# Shaping a nanobody against a Streptomyces SH3 domain-containing protein

The target, a Streptomyces SH3 domain-containing protein or a domain of it: MAKRIVQALLVSASAVEALIITPAQSNAAAAACPTPPTVDGFYGYQGTVKSSTPLRTGPASTCSGRYISGAVAVSCWYANSAGNIWYATMHYGTLQDGWVYGGNFTELNMTLNDENYCDGW

The starting nanobody: EVQLVESGGGLVQPGGSLRLSCTASGMLYSIINMGWYRQAPGNQRELAATINSSGRTKYADSVKGRFTISRDKNTVYLQMNSLKPEDTAVYYCHLWEILDISRVGAYWGQGTQVTVSS

Backbone model:
Amino acid sequence: MAKRIVQALLVSASAVEALIITPAQSNAAAAACPTPPTVDGFYGYQGTVKSSTPLRTGPASTCSGRYISGAVAVSCWYANSAGNIWYATMHYGTLQDGWVYGGNFTELNMTLNDENYCDGW
Amino acid sequence: EVQLVESGGGLVQPGGSLRLSCTASGMLYSIINMGWYRQAPGNQRELAATINSSGRTKYADSVKGRFTISRDKNTVYLQMNSLKPEDTAVYYCHLWEILDISRVGAYWGQGTQVTVSS
């Protein structure tokens, strides 16, 4: 019995406005955007993010970024030094890569295990 | 509150063996990754070995074939064979528990000294 997994997913392709998000300000010594871990570029998982979700240049709120909404492809998960989980993603609507904080997902089909950690297992 | 209790360190001659253990308690969730990191004087703390909740292991290249990590529920063991002077370090038990899709809890033991000296 053959299973059909043909999905004609992409519909929201229109050029969305990307609002530039400045890093959060703090009174502590300026925390730099951490260097992202290596991502192998395989986006084998699917997720949906809330409207106006920051897609950032690195796995922390101190990283700059832009707002996106809707469907993303997901490659891997990463825990930053503060213990927050970020995901390497590609936004289907804009085809832009970036990092999304886990609290922004409404759906995600990736299992959080060592094999899916961004540092390669 | 998560607590990690380590034991098994000590002084041993080159070529000898030691077995470290670490028992974790107080986790909120059952999906946990445990492991051992080590720090020699003057160096940064580095991974030695980890084991995830499904039993999959990862080792630093410097210890592969000599160290074996194993786990029984919330206790992790590090069997260290063919010890070398460069294995001298403080060994720290480490635990990640995945709290939800946005957070991990990461915890460290107090460390146990391993000294390999002729």
């Amino acid at each position: 019995m053959a299973k059909r997994i043909v999905q004609a997913l992409l519909v929201s392709a229109s050029a969305v406005e990307a609002l530039i998000i400045t890093p959060a300000q703090s009174n502590a010594a300026a925390a730099a955007c951490p260097t992202p871990p290596t991502v192998d570029g395989f986006y084998g998982y699917q997720g949906t993010v809330k409207s106006s979700t920051p897609l950032r240049t690195g796995p922390a709120s101190t990283c700059s970024g832009r707002y996106i909404s809707g469907a993303v492809a997901v490659s891997c998960w990463y825990a930053n030094s503060a213990g927050n989980i970020w995901y390497a993603t590609m936004h289907y609507g804009t085809l832009q890569d970036g990092w999304v904080y886990g609290g922004n997902f409404t759906e995600l089909n990736m299992t959080l295990n060592d094999e899916n950690y961004c540092d390669g297992w | 509150e998560v607590q990690l209790v380590e034991s098994g360190g000590g002084l041993v001659q080159p070529g000898g063996s030691l077995r470290l253990s670490c028992t974790a308690s107080g986790m909120l969730y059952s999906i946990i990754n445990m492991g051992w990191y080590r720090q020699a004087p003057g160096n940064q703390r580095e991974l030695a070995a980890t084991i995830n909740s499904s039993g999959r292991t990862k080792y630093a290249d410097s210890v592969k074939g000599r160290f074996t990590i194993s786990r029984d529920k919330n206790t992790v063991y590090l069997q260290m064979n063919s010890l070398k002077p460069e294995d001298t370090a403080v060994y720290y038990c480490h635990l990640w528990e995945i709290l939800d899709i946005s957070r991990v809890g990461a915890y460290w033991g107090q460390g146990t000294q391993v000294t390999v000296s002729s």

Numbering runs sequentially along each chain, without an antibody scheme. Initially, the nanobody's CDR3 loop lies against the target's strands around Trp77, Ile85 and Tyr87, while CDR2 meets target Asp114, Glu115 and Trp121. All structures and binding effects here are computed predictions, not measurements. Each design is made from the best so far, called the template, and is compared with it.

## Design 1

The predicted effect of mutating alanine 106 to histidine is an improvement in binding. Neither side chain makes steady contact from this CDR3 position, but binder Ile32 now packs against target Trp77, so the benefit may be indirect. This design becomes the template.

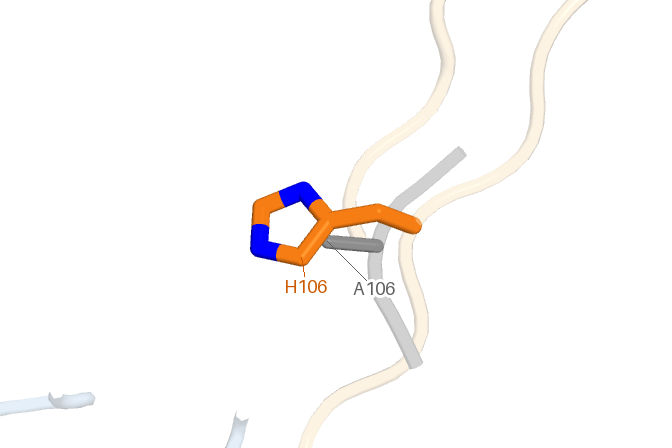
Alanine 106 to histidine, with the old side chain gray and the new orange; target residues, blue in close-ups, are too distant to appear. Throughout, dashed lines are the polar contacts of just the one model drawn; the discussion ignores those that don't recur across predictions.

## Design 2

With serine 53 to glycine, threonine 57 to valine and isoleucine 98 to asparagine, the nanobody is predicted to grip far worse. No reliable pose emerges. Glycine lacks the hydroxyl Ser53 offers target Asp114, and polar asparagine seems ill suited to target Trp77 and Leu112, where Ile98 packs.

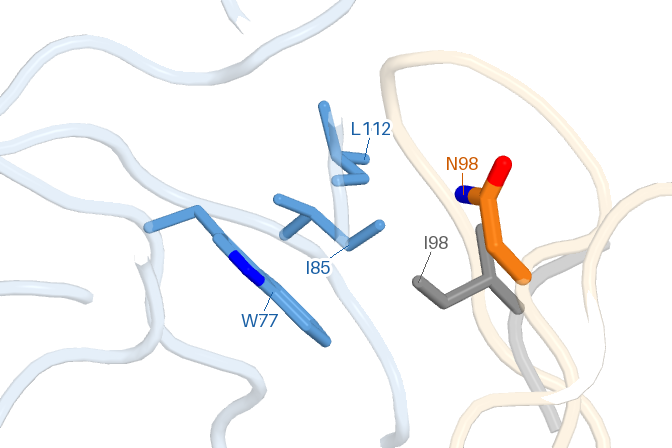
Isoleucine 98 to asparagine, with target Trp77, Ile85 and Leu112.

## Design 3

The computed effect of asparagine 52 to histidine, isoleucine 98 to proline and arginine 103 to asparagine is strongly detrimental. The model cannot place the nanobody with confidence. Histidine may disturb Asn52's hydrogen bond to target Asp114, and proline may distort CDR3.

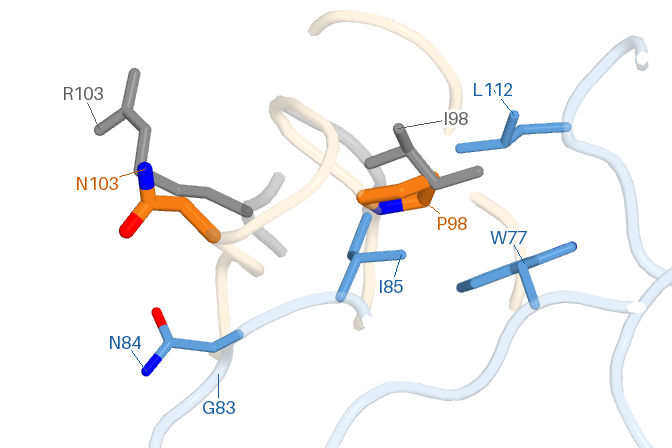
Isoleucine 98 to proline and arginine 103 to asparagine, overlaid on the template's pose near target Trp77, Gly83 and Ile85.

## Design 4

Mutating asparagine 52 to aspartate, arginine 56 to lysine and serine 102 to tryptophan greatly weakens the predicted association. The pose is uncertain. Aspartate could repel target Asp114, while tryptophan may crowd target Tyr101 and Gly102, against which the small serine fits.

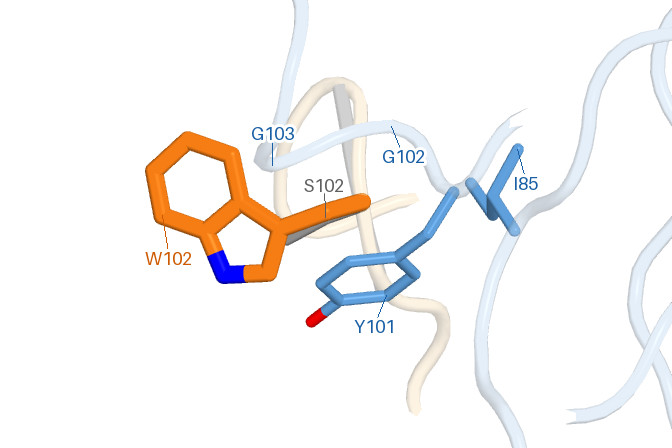
Serine 102 to tryptophan, with target Ile85, Tyr101 and Gly102.

## Design 5

Serine 53 to glutamate, serine 54 to arginine and arginine 103 to glutamine yield a much looser predicted binder. With no dependable pose, the cause is conjectural, but glutamate replaces a hydrogen-bond partner of target Asp114 with a like charge.

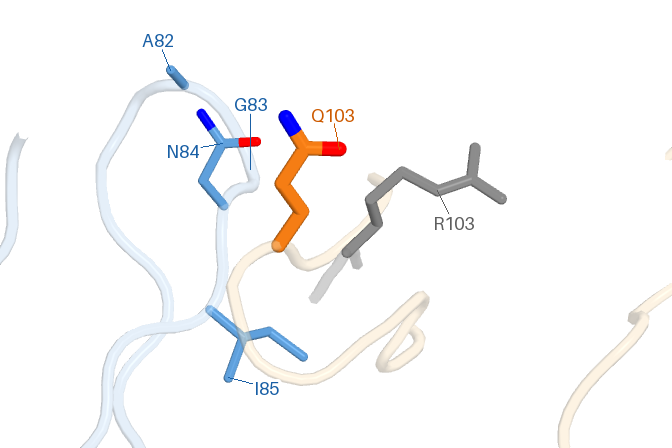
Arginine 103 to glutamine, overlaid on the template's pose near target Gly83, Asn84 and Ile85.

## Design 6

The predicted effect of asparagine 52 to serine, isoleucine 98 to valine and serine 102 to alanine is a large improvement. Ser52 preserves the hydrogen bond to target Asp114. Val98 keeps target Trp77 and Leu112 and adds Ile85, while Ala102 retains backbone pairing with that isoleucine. Smaller side chains may let the loops seat better, though none can be credited alone. This design becomes the template.

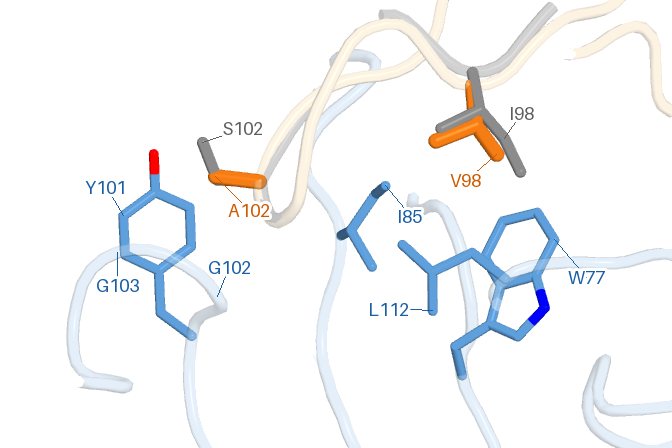
Serine 102 to alanine and isoleucine 98 to valine, with target Trp77, Ile85, Tyr101 and Leu112.

## Design 7

With tryptophan 96 to leucine, the modelled grip is far worse. The broad indole ring in CDR3 packs on target Trp77 and Tyr117, whereas leucine touches Trp121 instead. In this template, the smaller side chain apparently leaves the aromatic patch poorly covered.

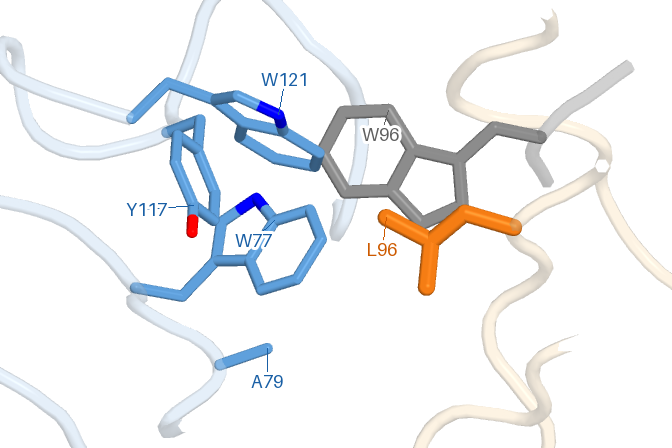
Tryptophan 96 to leucine, with target Trp77, Tyr117 and Trp121.

## Design 8

The computed effect of isoleucine 32 to arginine, serine 52 to lysine and arginine 56 to phenylalanine is highly unfavorable. From CDR1, Arg32 gains a salt bridge to target Asp114, but Lys52 loses serine's hydrogen bond to it. Long charged side chains may be hard to accommodate beside target Trp77 and Trp121.

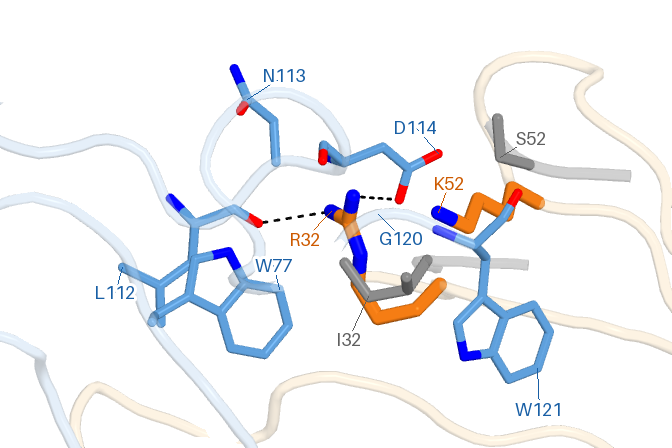
Isoleucine 32 to arginine and serine 52 to lysine, with target Trp77, Asp114 and Trp121.

## Design 9

Mutating serine 30 to arginine, serine 54 to glycine and isoleucine 101 to valine weakens the predicted association. Binder positions 53 and 54 both lose their hydrogen bonds to target Asp114. Val101 still packs on target Tyr87 but falls short of Phe105 and Leu108. Either loss could be responsible.

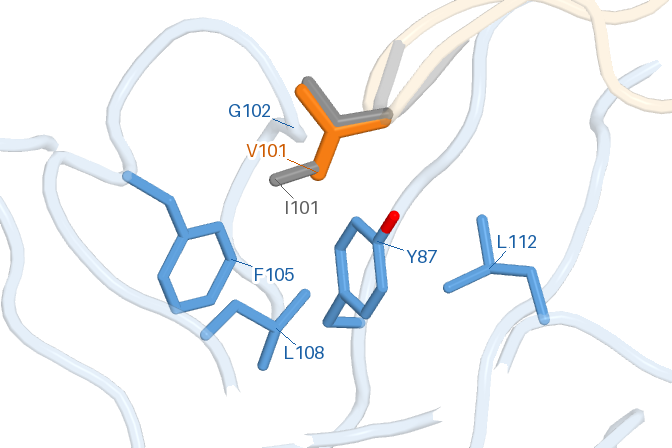
Isoleucine 101 to valine, with target Tyr87, Phe105 and Leu108.

## Design 10

Isoleucine 32 to tryptophan, isoleucine 101 to leucine and arginine 103 to glutamine yield a far looser binder in the model. Trp32 gives up isoleucine's packing on target Trp77, Asn113 and Asp114. Leu101 packs on target Leu108 but no longer on Tyr87 or Phe105, suggesting that shape matters as well as hydrophobicity.

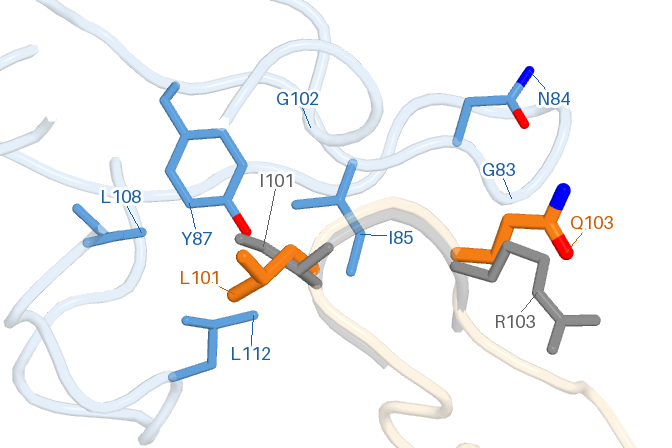
Isoleucine 101 to leucine and arginine 103 to glutamine, with target Gly83, Tyr87 and Leu108.

## Design 11

The predicted effect of serine 52 to arginine is a large reduction in binding. Arginine forms a salt bridge with target Asp114, but the hydrogen bonds from binder Ser52 and Ser53 disappear. This isolated mutation suggests that close fit around the aspartate matters more than opposite charge.

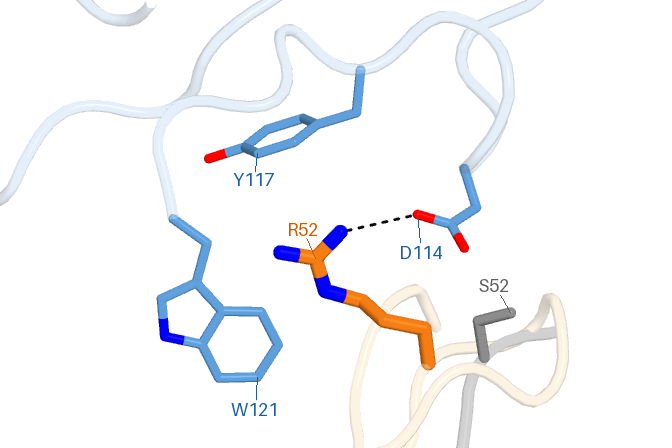
Serine 52 to arginine, with target Asp114, Tyr117 and Trp121.

## Design 12

With serine 53 to tryptophan, alanine 102 to valine and valine 104 to methionine, the expected grip is far worse. The pose shifts, CDR3 loses backbone pairing with target Gly83 and Ile85, and Trp53 only grazes target Asp114. Added bulk probably pushes the loops away.

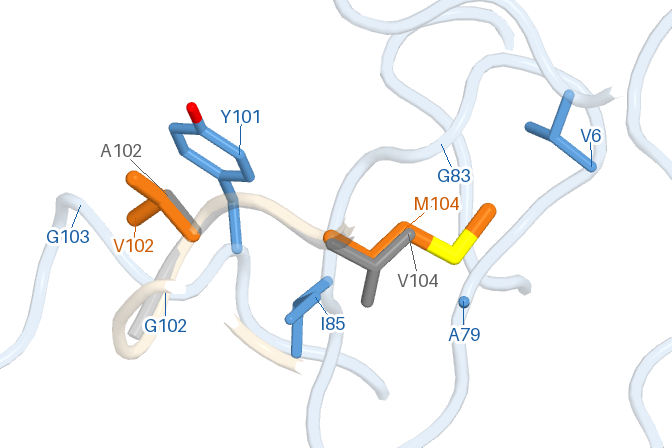
Valine 104 to methionine and alanine 102 to valine, with the template overlaid on the variant's pose near target Gly83, Ile85 and Tyr101.

## Design 13

The computed effect of serine 30 to methionine, serine 53 to leucine and serine 54 to lysine is severely detrimental. No trustworthy pose results. Removing the CDR2 hydroxyls that bond to target Asp114 is a plausible cause.

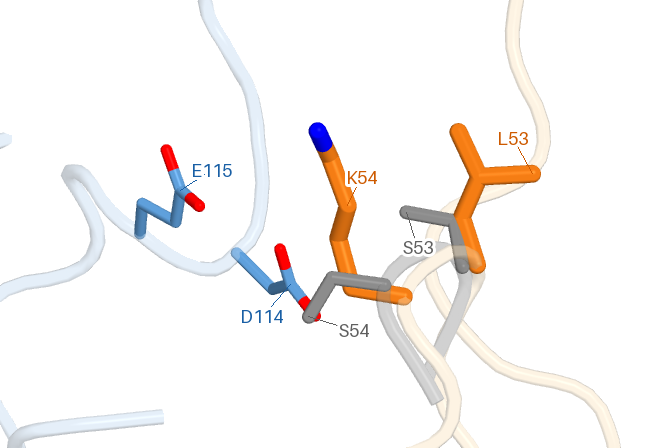
Serine 54 to lysine and serine 53 to leucine, with target Asp114 and Glu115.

## Design 14

Mutating asparagine 33 to leucine, tryptophan 96 to leucine and valine 104 to alanine strengthens the predicted association. Unlike asparagine, Leu33 in CDR1 packs on target Tyr117 and Trp121, and Leu96 also touches Tyr117. Ala104 keeps its backbone bond to target Gly83, while binder His106 now reaches target Asn80 and Ser81. Leu96 alone is costly in design 7, so its companions evidently compensate, perhaps by sharing coverage of the aromatic patch. This design becomes the template.

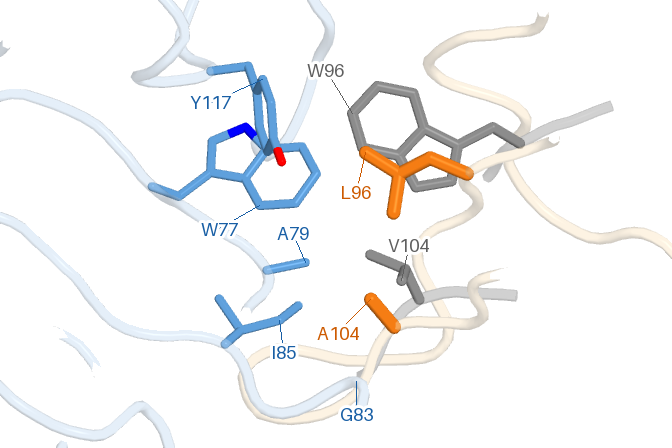
Valine 104 to alanine and tryptophan 96 to leucine, with target Trp77, Gly83, Ile85 and Tyr117.

## Design 15

Serine 52 to threonine, threonine 57 to tryptophan and alanine 102 to aspartate yield a predicted binder roughly equivalent to the template. Thr52 keeps the hydrogen bond to target Asp114, and Asp102 adds one to target Tyr101. Binder Leu33 and Thr50 lose their packing on target Trp121, perhaps offsetting that gain. The template is unchanged.

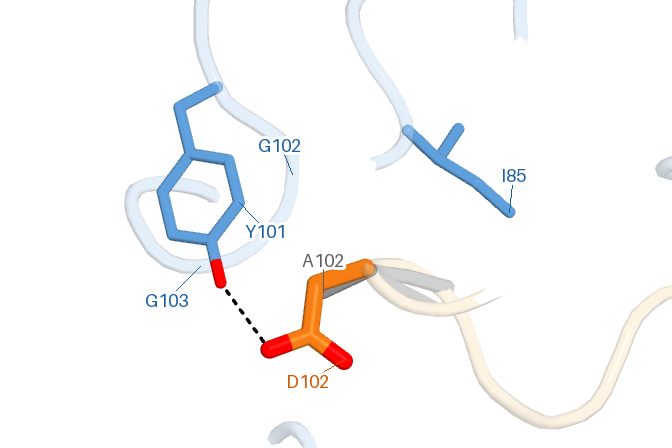
Alanine 102 to aspartate, with target Ile85, Tyr101 and Gly102.

## Design 16

The predicted effect of isoleucine 32 to proline, leucine 96 to phenylalanine and isoleucine 101 to threonine is a steep reduction in binding. Phe96 adds contact with target Trp77 and Ala79, but Pro32 loses target Asn113. Smaller and more polar than isoleucine, Thr101 stops packing on target Tyr87 and Leu108, a likely cost.

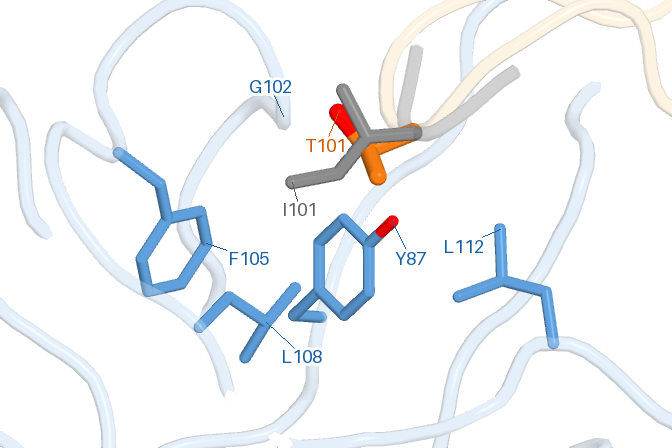
Isoleucine 101 to threonine, with target Tyr87, Phe105 and Leu108.

## Design 17

With isoleucine 31 to valine, glutamate 97 to lysine and aspartate 100 to asparagine, the predicted grip is better. Positions 31 and 97 make no steady contact, and position 100 still only brushes target Ile85 and Leu112, so contacts do not explain the gain. Removing negative charge might suit a site bearing acidic residues. This design becomes the template.

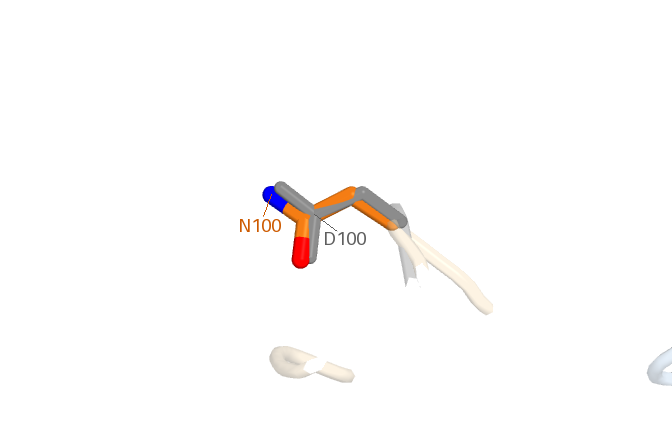
Aspartate 100 to asparagine, with no target residue near enough to draw.

## Design 18

The computed effect of isoleucine 32 to serine, valine 98 to proline and alanine 102 to phenylalanine is strongly unfavorable. Pro98 and Phe102 retain their predecessors' contacts, but Ser32 abandons target Trp77 and Asn113. Binder Arg56 and Lys58 also lose their bonds to target Asp114 and Asp119, which may compound the lost packing.

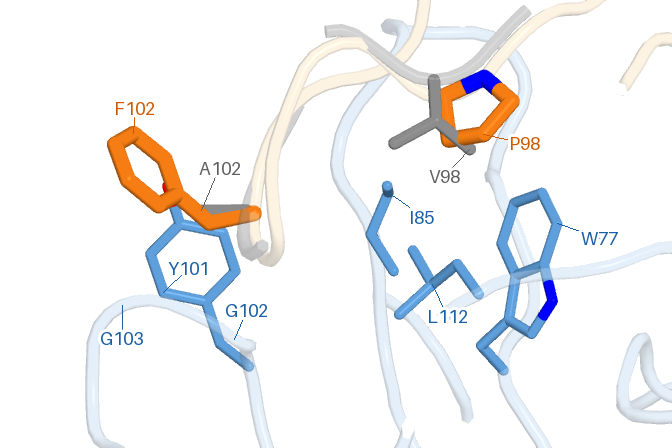
Alanine 102 to phenylalanine and valine 98 to proline, with target Trp77, Tyr101 and Leu112.

## The resulting nanobody

Design 17, which carries the mutations of designs 1, 6 and 14 along with its own, is the best overall. It has a confidently modelled interface and is predicted to bind far better than the start.

Its sequence: EVQLVESGGGLVQPGGSLRLSCTASGMLYSVILMGWYRQAPGNQRELAATISSSGRTKYADSVKGRFTISRDKNTVYLQMNSLKPEDTAVYYCHLLKVLNIARAGHYWGQGTQVTVSS

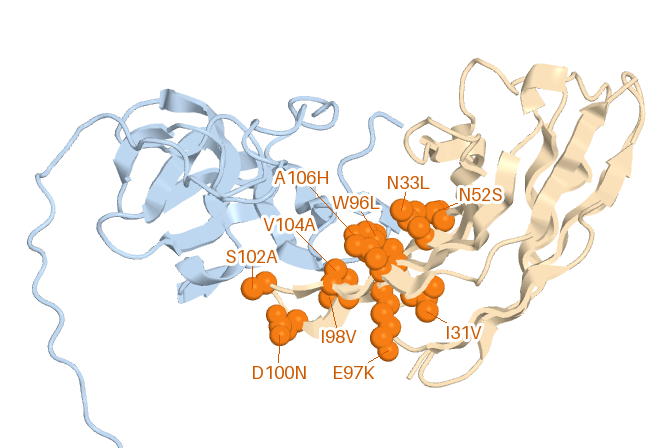
The final complex, with the target pale blue, the nanobody pale orange and mutated side chains as orange spheres.

## What the target wants

The predictions favor small hydroxyl-bearing side chains around target Asp114: serine, or perhaps threonine, at binder position 52, and serine at 53 and 54. Binder Arg56 supplies a salt bridge to that aspartate, whereas long basic side chains at 52 fare badly.

The target's hydrophobic surface appears to suit aliphatic partners: binder Ile32 and Val98 against target Trp77, and binder Ile101 against target Tyr87 and Leu108. Every design replacing Ile32 or Ile101 falls behind, though always with other mutations present. Leucine at binder position 96, facing target Tyr117, is favored only in combination with Leu33 and Ala104.

Along target Gly83 and Ile85, the predictions favor backbone pairing with CDR3, with alanines at binder positions 102 and 104; aspartate also seems tolerated at 102. They argue against large hydrophobic groups there, against crowding target Asp114, and against trading a close fit for an extra salt bridge.